Interviewer: The target is a coiled coil domain-containing protein from Flavobacteriales, possibly just one domain of it: MDTNELKQKFQEQIENTKKELEILKGKAEELSGDAKAELEEKSKLLEEKLEEAEGKWDEIKDLAEDKLDDLKSDLSEFWDSAKSKLDDLF

The starting nanobody, numbered sequentially along the chain, is: EVQLQASGGGLVQAGGSLRLSCAASRSIFSLLVMGWYRQAPGKQRELVASIFSSGITIYPDSVKGRFAISRDNAENTVYLQMNSLKPEDTAVYYCNTATSTGQDFWGQGTQVTVSS

The two are predicted to dock like this:
Amino acid sequence: MDTNELKQKFQEQIENTKKELEILKGKAEELSGDAKAELEEKSKLLEEKLEEAEGKWDEIKDLAEDKLDDLKSDLSEFWDSAKSKLDDLF
Amino acid sequence: EVQLQASGGGLVQAGGSLRLSCAASRSIFSLLVMGWYRQAPGKQRELVASIFSSGITIYPDSVKGRFAISRDNAENTVYLQMNSLKPEDTAVYYCNTATSTGQDFWGQGTQVTVSS
């Protein structure tokens, strides 16, 4: 996977996660009891992870291609770790 | 436009099981969330289960532990496995989806009747 594809995948994951979080919060309003409380708590944790990912995106989004090549392994590991943490969270 | 075809309803005795299917007219990878709602006569429609493209699932307390939602991306189909059915689960079950653009689409309902 080249650096431009990795950058694009990272951005797409952030945007999809933002939209999922928005829908998830809406679903919480349709619930009550323990299910609502659990979903609200997990939404908060997901929101914190999303902020972390957005911060990382701000660091890399304007980097030159040769700089991104230097970080390619780190970006791949970040994306894999973020996906794994999101899967574990739910 | 997304067309959803729900099937699998029927009559079952209390304690029994049913599996509902919802086939989508296009790849469910492009559908951000799919789910099931139900509506009994004279009652408001209520959420039964949702599954997100990320794999996240949501259930209200009334069905948690008894119902399981899953997806088969190769078949463009979402399933609802309903176990330990109760007369209170009697309703018309609707599948629905929301796209990443925020549009909602609804399938035809399928009747589930649980006899005591």
């Amino acid at each position: 996977m080249d650096t431009n594809e990795l950058k694009q995948k990272f951005q797409e994951q952030i945007e999809n996660t933002k939209k999922e979080l928005e829908i998830l919060k809406g679903k919480a309003e349709e619930l009550s009891g323990d299910a609502k409380a659990e979903l609200e708590e997990k939404s908060k944790l997901l929101e914190e992870k999303l902020e972390e990912a957005e911060g990382k995106w701000d660091e890399i989004k304007d980097l030159a291609e040769d700089k991104l090549d230097d970080l390619k392994s780190d970006l791949s590991e970040f994306w894999d770790s973020a996906k794994s943490k999101l899967d574990d969270l739910f | 436009e997304v067309q959803l075809q729900a099937s699998g309803g029927g009559l079952v005795q209390a304690g029994g099981s049913l599996r509902l299917s919802c086939a989508a007219s296009r790849s469910i990878f492009s559908l951000l969330v799919m789910g099931w709602y139900r509506q009994a006569p004279g009652k408001q429609r209520e959420l039964v289960a949702s599954i997100f493209s990320s794999g996240i699932t949501i259930y209200p307390d009334s069905v948690k532990g008894r119902f399981a939602i899953s997806r088969d991306n190769a078949e463009n189909t979402v399933y609802l496995q309903m176990n330990s059915l109760k007369p209170e689960d009697t309703a018309v079950y609707y599948c629905n989806t929301a796209t990443s653009t925020g549009q909602d689409f609804w399938g035809q309902g399928t009747q589930v009747t649980v006899s005591s």

Designer: All structures and binding changes here are a computational model's predictions, not experimental observations.

Interviewer: The first mutant is I56M, in the nanobody's CDR2, where the isoleucine rests against target L24 and F90. What happens?

Designer: It is predicted to be tolerated, with no real change, so the starting design remains the running best. Methionine keeps both partners, which suggests that one greasy side chain can stand in for another here. Nearby, binder S54 trades a hydrogen bond to target E20 for contact with F90.

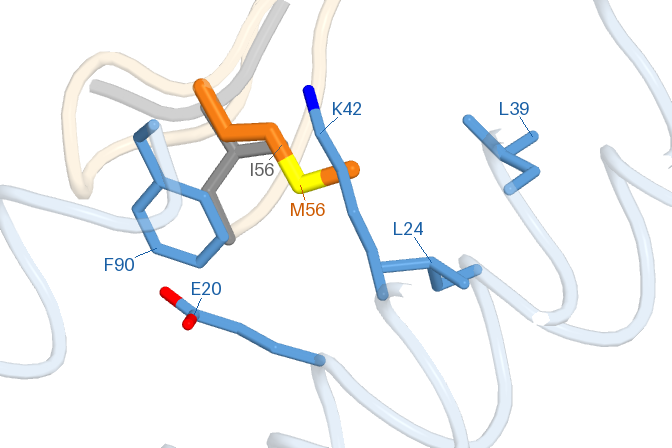
I56M is shown near target L24 and F90, with the old side chain gray, the new one orange and target residues blue. These views use one predicted model apiece and draw its polar contacts as dashes; the text follows the consensus of the predictions, so the two can differ.

Interviewer: What about F52L, I56F and I58F together? In CDR2, F52 covers target E20, I23 and L24, I56 meets L24 and F90, and I58 lies against K27 and L39.

Designer: The predicted loss is large. No reliable bound arrangement emerges, so there are no new contacts to read. The added rings may crowd the interface, but no single mutation can be blamed.

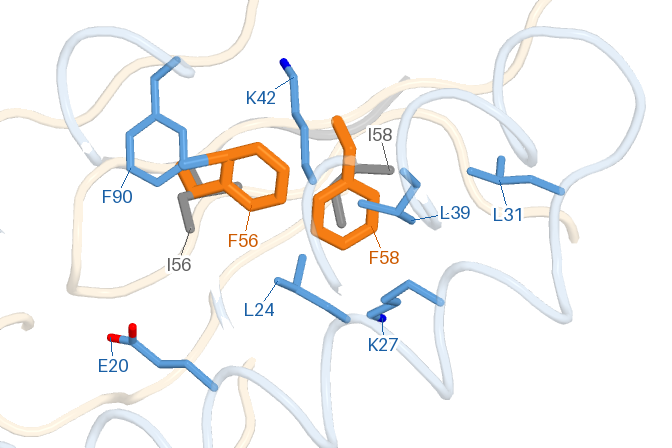
I56F and I58F are shown with target L24, K27, L39 and F90.

Interviewer: Take S54E with Y59N. S54 hydrogen-bonds to target E20, including through the backbone, while Y59 only grazes target L31 and A35.

Designer: That pair is predicted to impair binding severely, leaving the nanobody's placement uncertain. A glutamate beside E20 would bring like charges together, though losing the tyrosine could also matter.

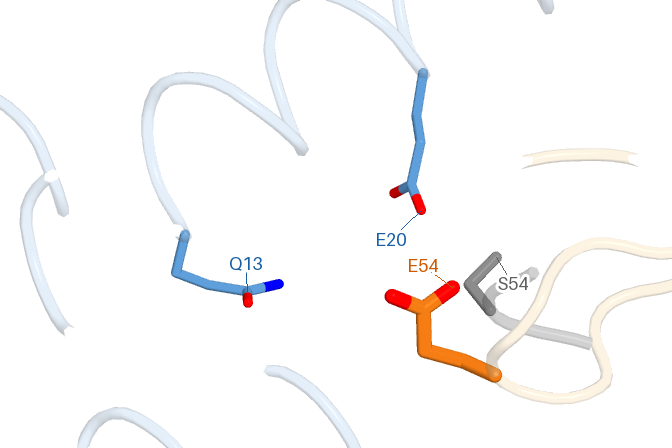
S54E is shown with target Q13 and E20.

Interviewer: How do V33L, S53T and Y59V fare? V33, in CDR1, touches target I23, S53 hydrogen-bonds to E20, and Y59 is at the fringe.

Designer: They are predicted to be very damaging. Without a trustworthy model of the complex, the contacts cannot tell us why.

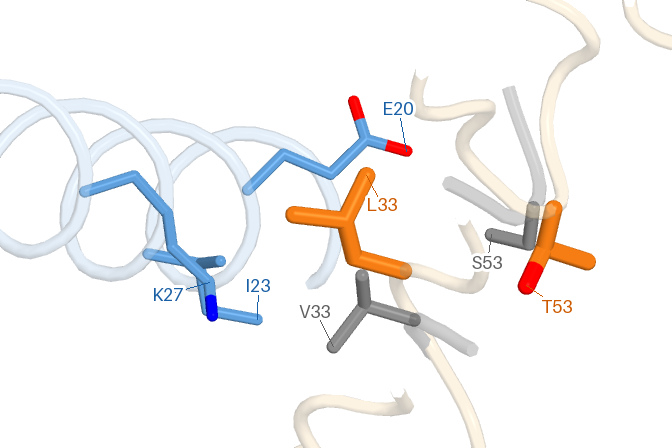
V33L and S53T are shown with target E20, I23 and K27.

Interviewer: And L32M alone? That CDR1 leucine sits against target K19 and I23.

Designer: It is predicted to improve binding, and becomes the running best. Methionine has the same partners, and binder I58 picks up target L24. Perhaps a flexible, unbranched chain settles better between I23 and the hydrocarbon stem of K19.

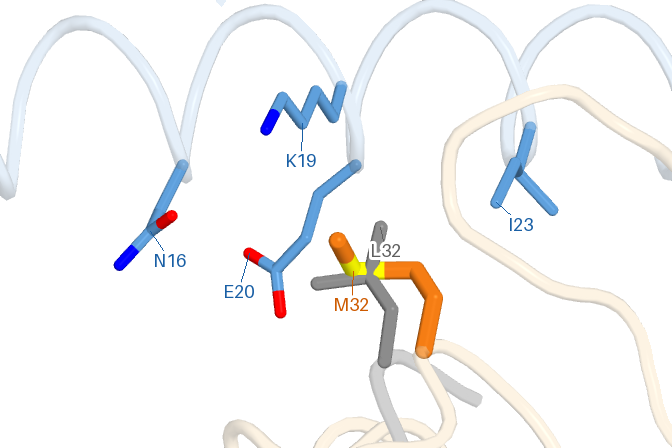
L32M is shown with target N16, K19, E20 and I23.

Interviewer: With M32 in place, consider S54D and I56Y. The serine hydrogen-bonds to target E20, and the isoleucine now touches E20, L24 and F90.

Designer: A predicted loss. D54 contacts F90 but makes no bond to E20, and Y56 lies against target L24, L39 and K42. Binder I58 also loses L24. Replacing a hydrogen-bond donor with an acid near E20 is a plausible cost, although the tyrosine's share is unknown.

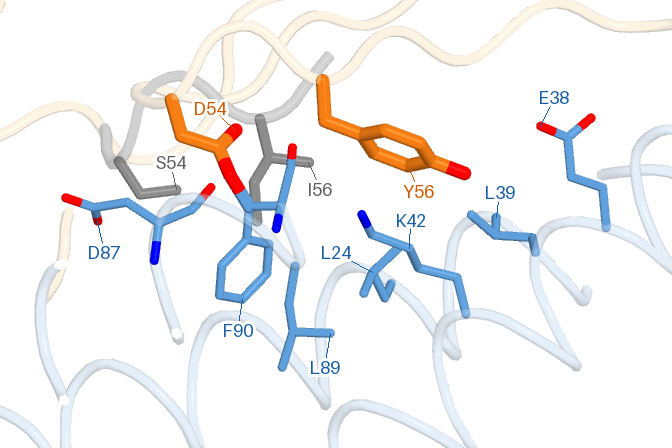
I56Y and S54D are shown with target L24, L39, K42 and F90.

Interviewer: Suppose we pair F52M with S100D. F52 spans target E20, I23 and L24, and S100, in CDR3, touches K19.

Designer: Binding is predicted to be heavily impaired, and no dependable docking remains. An aspartate near a lysine looks attractive on paper, but any benefit is hidden in this pair, and either mutation could be at fault.

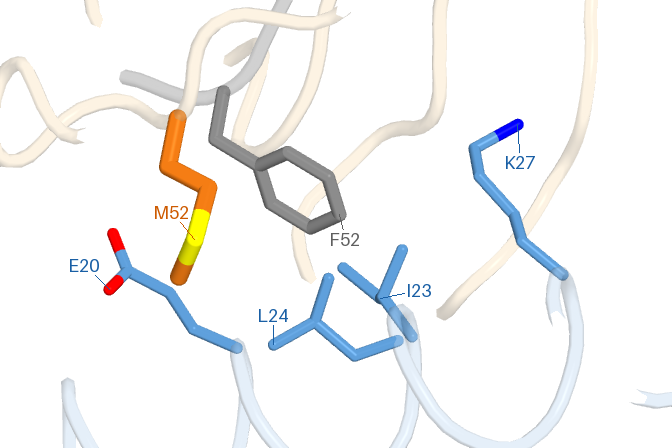
F52M is shown with target E20, I23, L24 and K27.

Interviewer: What does S54H do by itself, replacing the serine that bonds to target E20?

Designer: It is predicted to be damaging. Histidine still hydrogen-bonds to E20, but binder I56 loses touch with target L24. The ring may fit awkwardly among its present neighbours, F52 and I56.

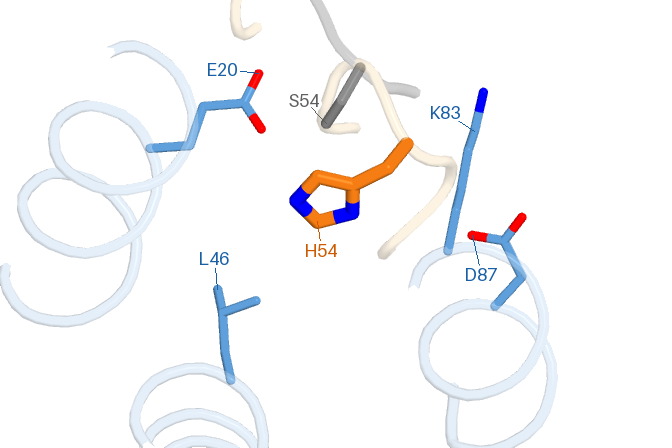
S54H is shown with target E20, K83 and D87.

Interviewer: Then there is M32W, where the methionine contacts target K19 and I23.

Designer: The result is a predicted loss, so M32 stays. Tryptophan keeps those partners and spreads onto target N16 and E20. Touching more is evidently not enough, and a broad, rigid ring may suit this partly polar patch less well than a pliable chain.

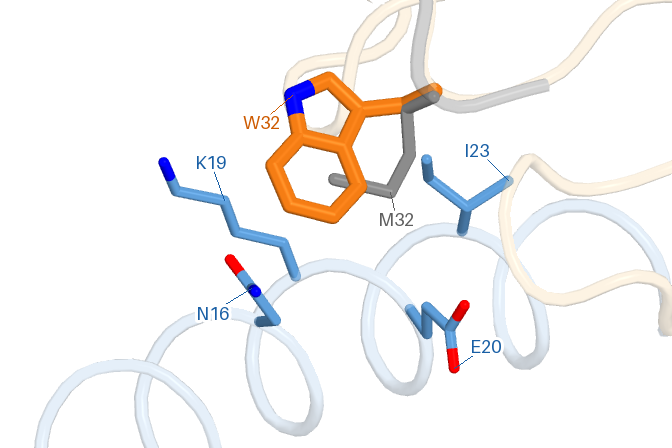
M32W is shown with target N16, K19, E20 and I23.

Interviewer: How about V33Y, F52W and S54M? V33 and F52 share target I23, F52 also meets E20 and L24, and S54 bonds to E20.

Designer: They are predicted to be strongly damaging, with no convincing bound position. Every side chain grows, and methionine cannot supply the serine's hydrogen bond, so crowding and lost polar contact are both possible causes.

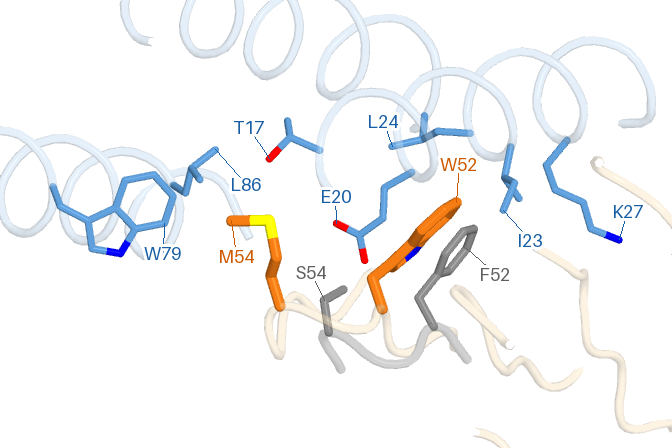
F52W and S54M are shown with target E20, I23, L24 and K27.

Interviewer: Now combine F52L, S54H and I56Y. Beforehand, F52 touches target E20, I23 and L24, S54 bonds to E20, and I56 meets E20, L24 and F90.

Designer: Together they are predicted to be advantageous, and all three enter the running best. L52 touches only E20, while H54 hydrogen-bonds to E20 and leans on it and F90. Y56 stretches across L24, L39, K42 and F90. Binder S50 gains a hydrogen bond to target K27, though I58 loses L24.

Each of these mutations has appeared in a mutant with a predicted loss, so they seem to depend on context. The smaller leucine may make room for the new rings, but the credit belongs to the set.

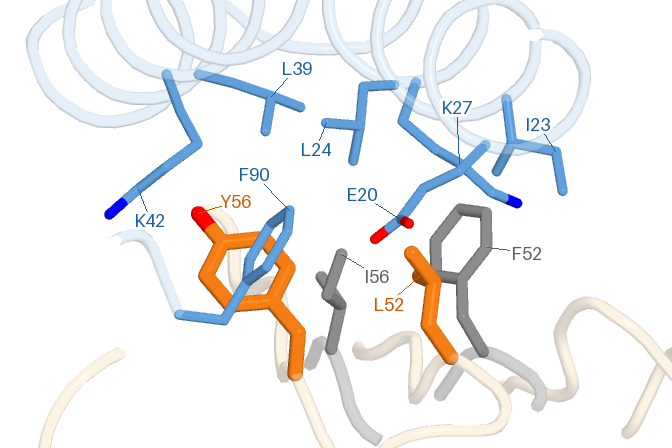
I56Y and F52L are shown with target E20, L24, L39, K42 and F90.

Interviewer: From there, what of V33T, H54G and I58R? V33 touches target I23, H54 engages E20 and F90, and I58 rests on K27 and L39.

Designer: A large predicted loss, and the complex cannot be modelled with confidence. Glycine removes the histidine ring, and arginine would put positive charge beside K27 and the nonpolar L39. Either might contribute, as might the threonine.

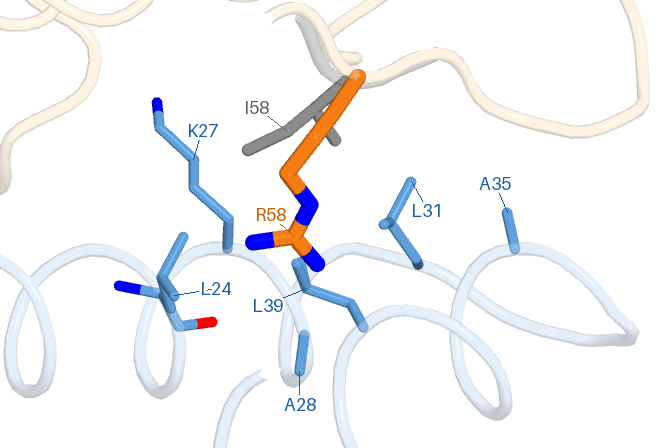
I58R, with the mutant laid onto the earlier design's pose, is shown with target K27, L31 and L39.

Interviewer: And V33T with I58M and S100N? The old residues contact target I23, then K27 and L39, then K19, respectively.

Designer: This mutant is predicted to impair binding. Each replacement keeps its partners, but binder M32 loses target I23, S50 touches K27 without its hydrogen bond, and H54 no longer presses against E20. Small shifts may be loosening the surrounding fit.

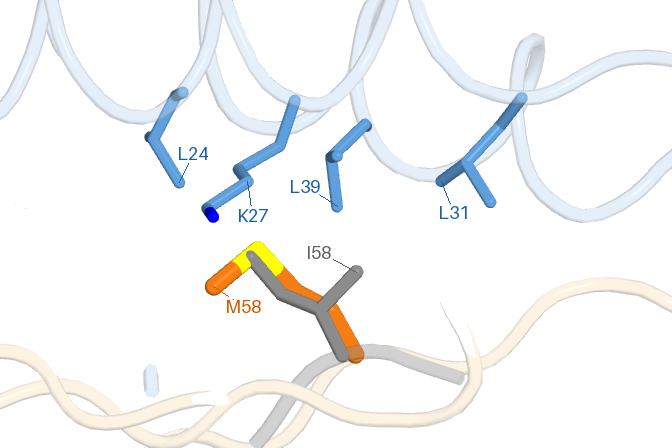
I58M is shown with target L24, K27, L31 and L39.

Interviewer: What comes of L52M with Y59Q? L52 touches target E20, and Y59 brushes L31 and A35.

Designer: They are predicted to be severely damaging. Yet M52 reaches E20, I23 and L24, and Q59 brushes the same residues as the tyrosine, so the contacts do not explain it. Y59 might support the nanobody's own structure, but it has only been changed alongside other residues.

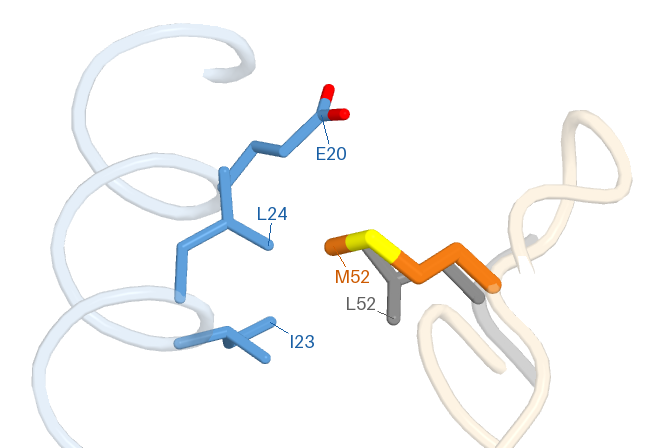
L52M is shown with target E20, I23 and L24.

Interviewer: Consider A98I and G102L in CDR3. Neither original residue makes steady contact with the target.

Designer: The pair gives a predicted gain and joins the running best. I98 meets target I23, and L102 meets K19 and I23. Binder S100 swaps its contact with K19 for a backbone hydrogen bond to it, M32 adds E20, and L52 adds L24. Larger hydrophobic side chains probably fill unused space around I23 and shield it from water, though their separate contributions are unknown.

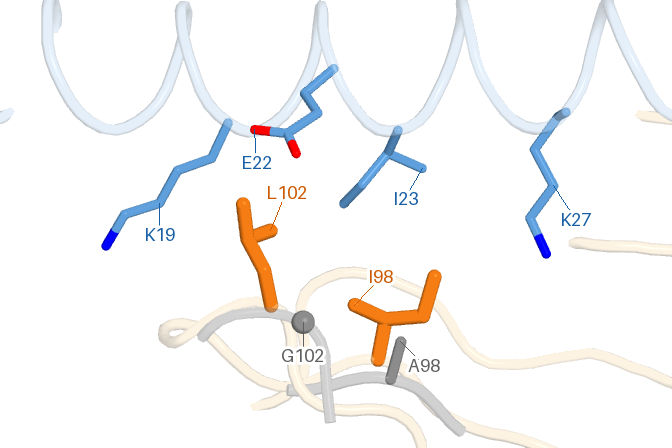
G102L and A98I are shown with target K19, E22, I23 and K27.

Interviewer: What if H54S restores the original serine? The histidine currently bonds to target E20 and rests on F90.

Designer: That is predicted to impair binding. Serine only skims E20, with neither the bond nor the F90 contact. The preference at this position has reversed since S54H alone, which suggests that histidine pays off once its neighbours have changed.

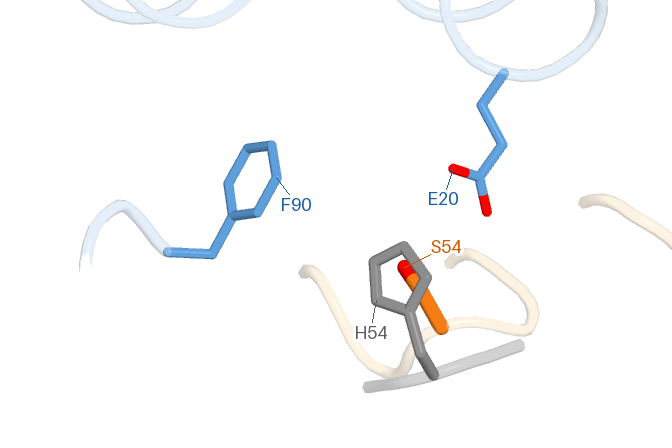
H54S is shown with target E20 and F90.

Interviewer: And H54S together with L102G? H54 engages target E20 and F90, while L102 covers K19 and I23.

Designer: Again a predicted loss. S54 makes only glancing contact with E20 and F90, and G102 has no steady partner, although binder L52 picks up I23. Since H54S alone already carries a predicted cost, this says little about the leucine's own worth.

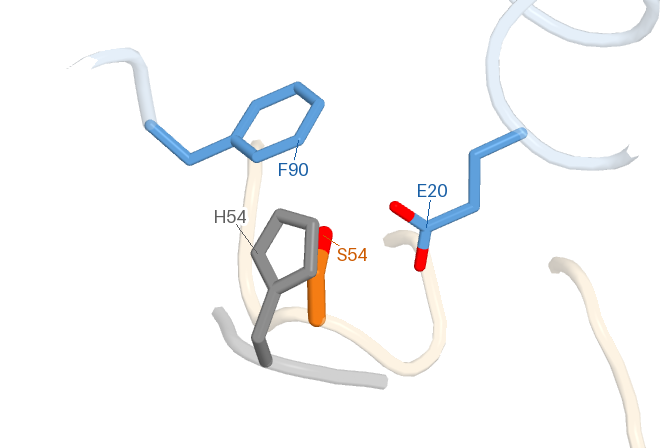
H54S is shown with target E20 and F90.

Interviewer: How does S50P with L102S turn out? S50, in CDR2, now has only faint contact with target K27, and L102 lies on K19 and I23.

Designer: It is predicted to be damaging. Neither new residue holds a steady contact. Binder I58 trades K27 for A35, framework L47 gains K27 and E30, and framework D61 loses its hold on target D34. Serine may leave I23 less covered, and proline may distort its strand, but the effects cannot be separated.

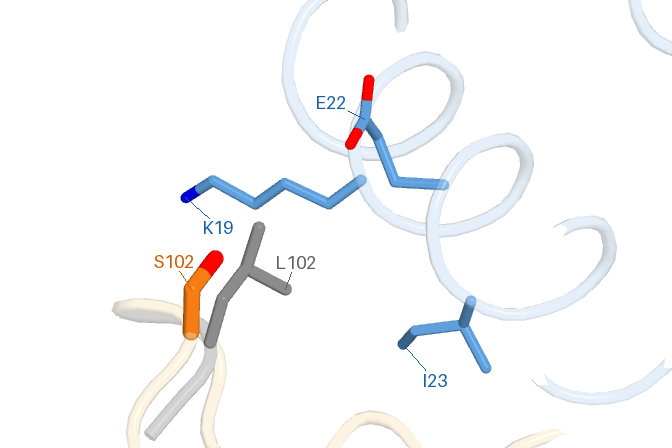
L102S is shown with target K19, E22 and I23.

Interviewer: What about H54N, replacing the histidine that bonds to target E20 and touches F90?

Designer: The predicted loss is large. Asparagine scarcely reaches either residue, and binder L52 loses target L24. It can donate hydrogen bonds, so in this setting histidine's reach and flat ring probably matter too. Why it fares so much worse than serine is not clear from the contacts.

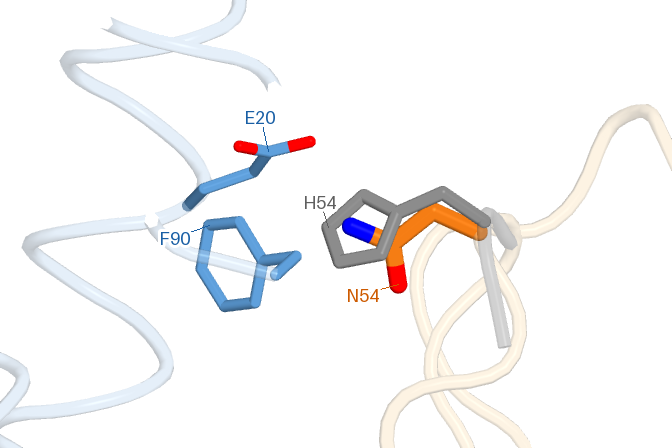
H54N is shown with target E20 and F90.

Interviewer: Which design comes out best overall?

Designer: The one carrying L32M, F52L, S54H, I56Y, A98I and G102L. It is predicted to improve binding greatly over the start, and its interface is modelled with confidence.

Its sequence is: EVQLQASGGGLVQAGGSLRLSCAASRSIFSLMVMGWYRQAPGKQRELVASILSHGYTIYPDSVKGRFAISRDNAENTVYLQMNSLKPEDTAVYYCNTITSTLQDFWGQGTQVTVSS

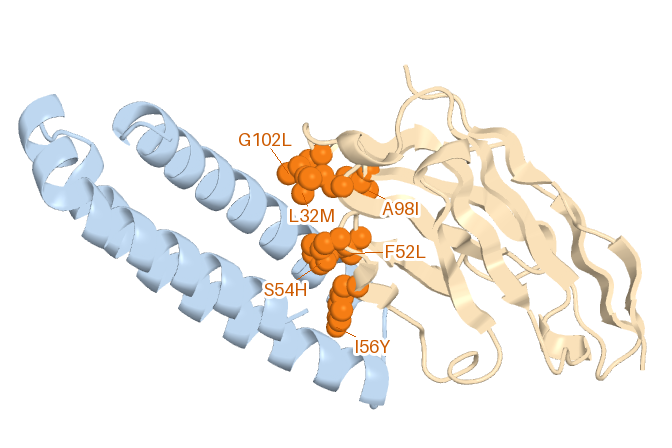
The whole final complex is shown with the target pale blue, the binder pale orange and the side chains that differ from the start as orange spheres.

Interviewer: So what does this target want from a binder?

Designer: The predictions favor hydrophobic cover for the target helix around K19 and I23, supplied by binder M32, V33, I98 and L102. At position 32, flexible methionine is preferred to leucine or tryptophan.

In CDR2 they favor a matched set: a compact leucine at 52 against target E20 and L24, a histidine at 54 that bonds to E20 and rests on F90, and a tyrosine at 56 reaching L39, K42 and F90. Beside them, I58 lies against K27 and L39.

The framework contributes as well, although its main contacts are never mutated. Binder Y37 hydrogen-bonds to target K27 and E30, L47 and P60 cover L31, and K64 forms a salt bridge with E38. D61 bonds to the backbone of target D34 and A35, despite the like charge of D34.

The predictions argue against tryptophan at 32, and against serine or asparagine at 54 once the CDR2 set is in place. Acids at 54, methionine at 52 and changes to V33, I58 or Y59 also call for caution, though that evidence comes only from combined mutations. Neighbouring positions are best judged together, since a side chain with a predicted cost in one setting can be favored in another.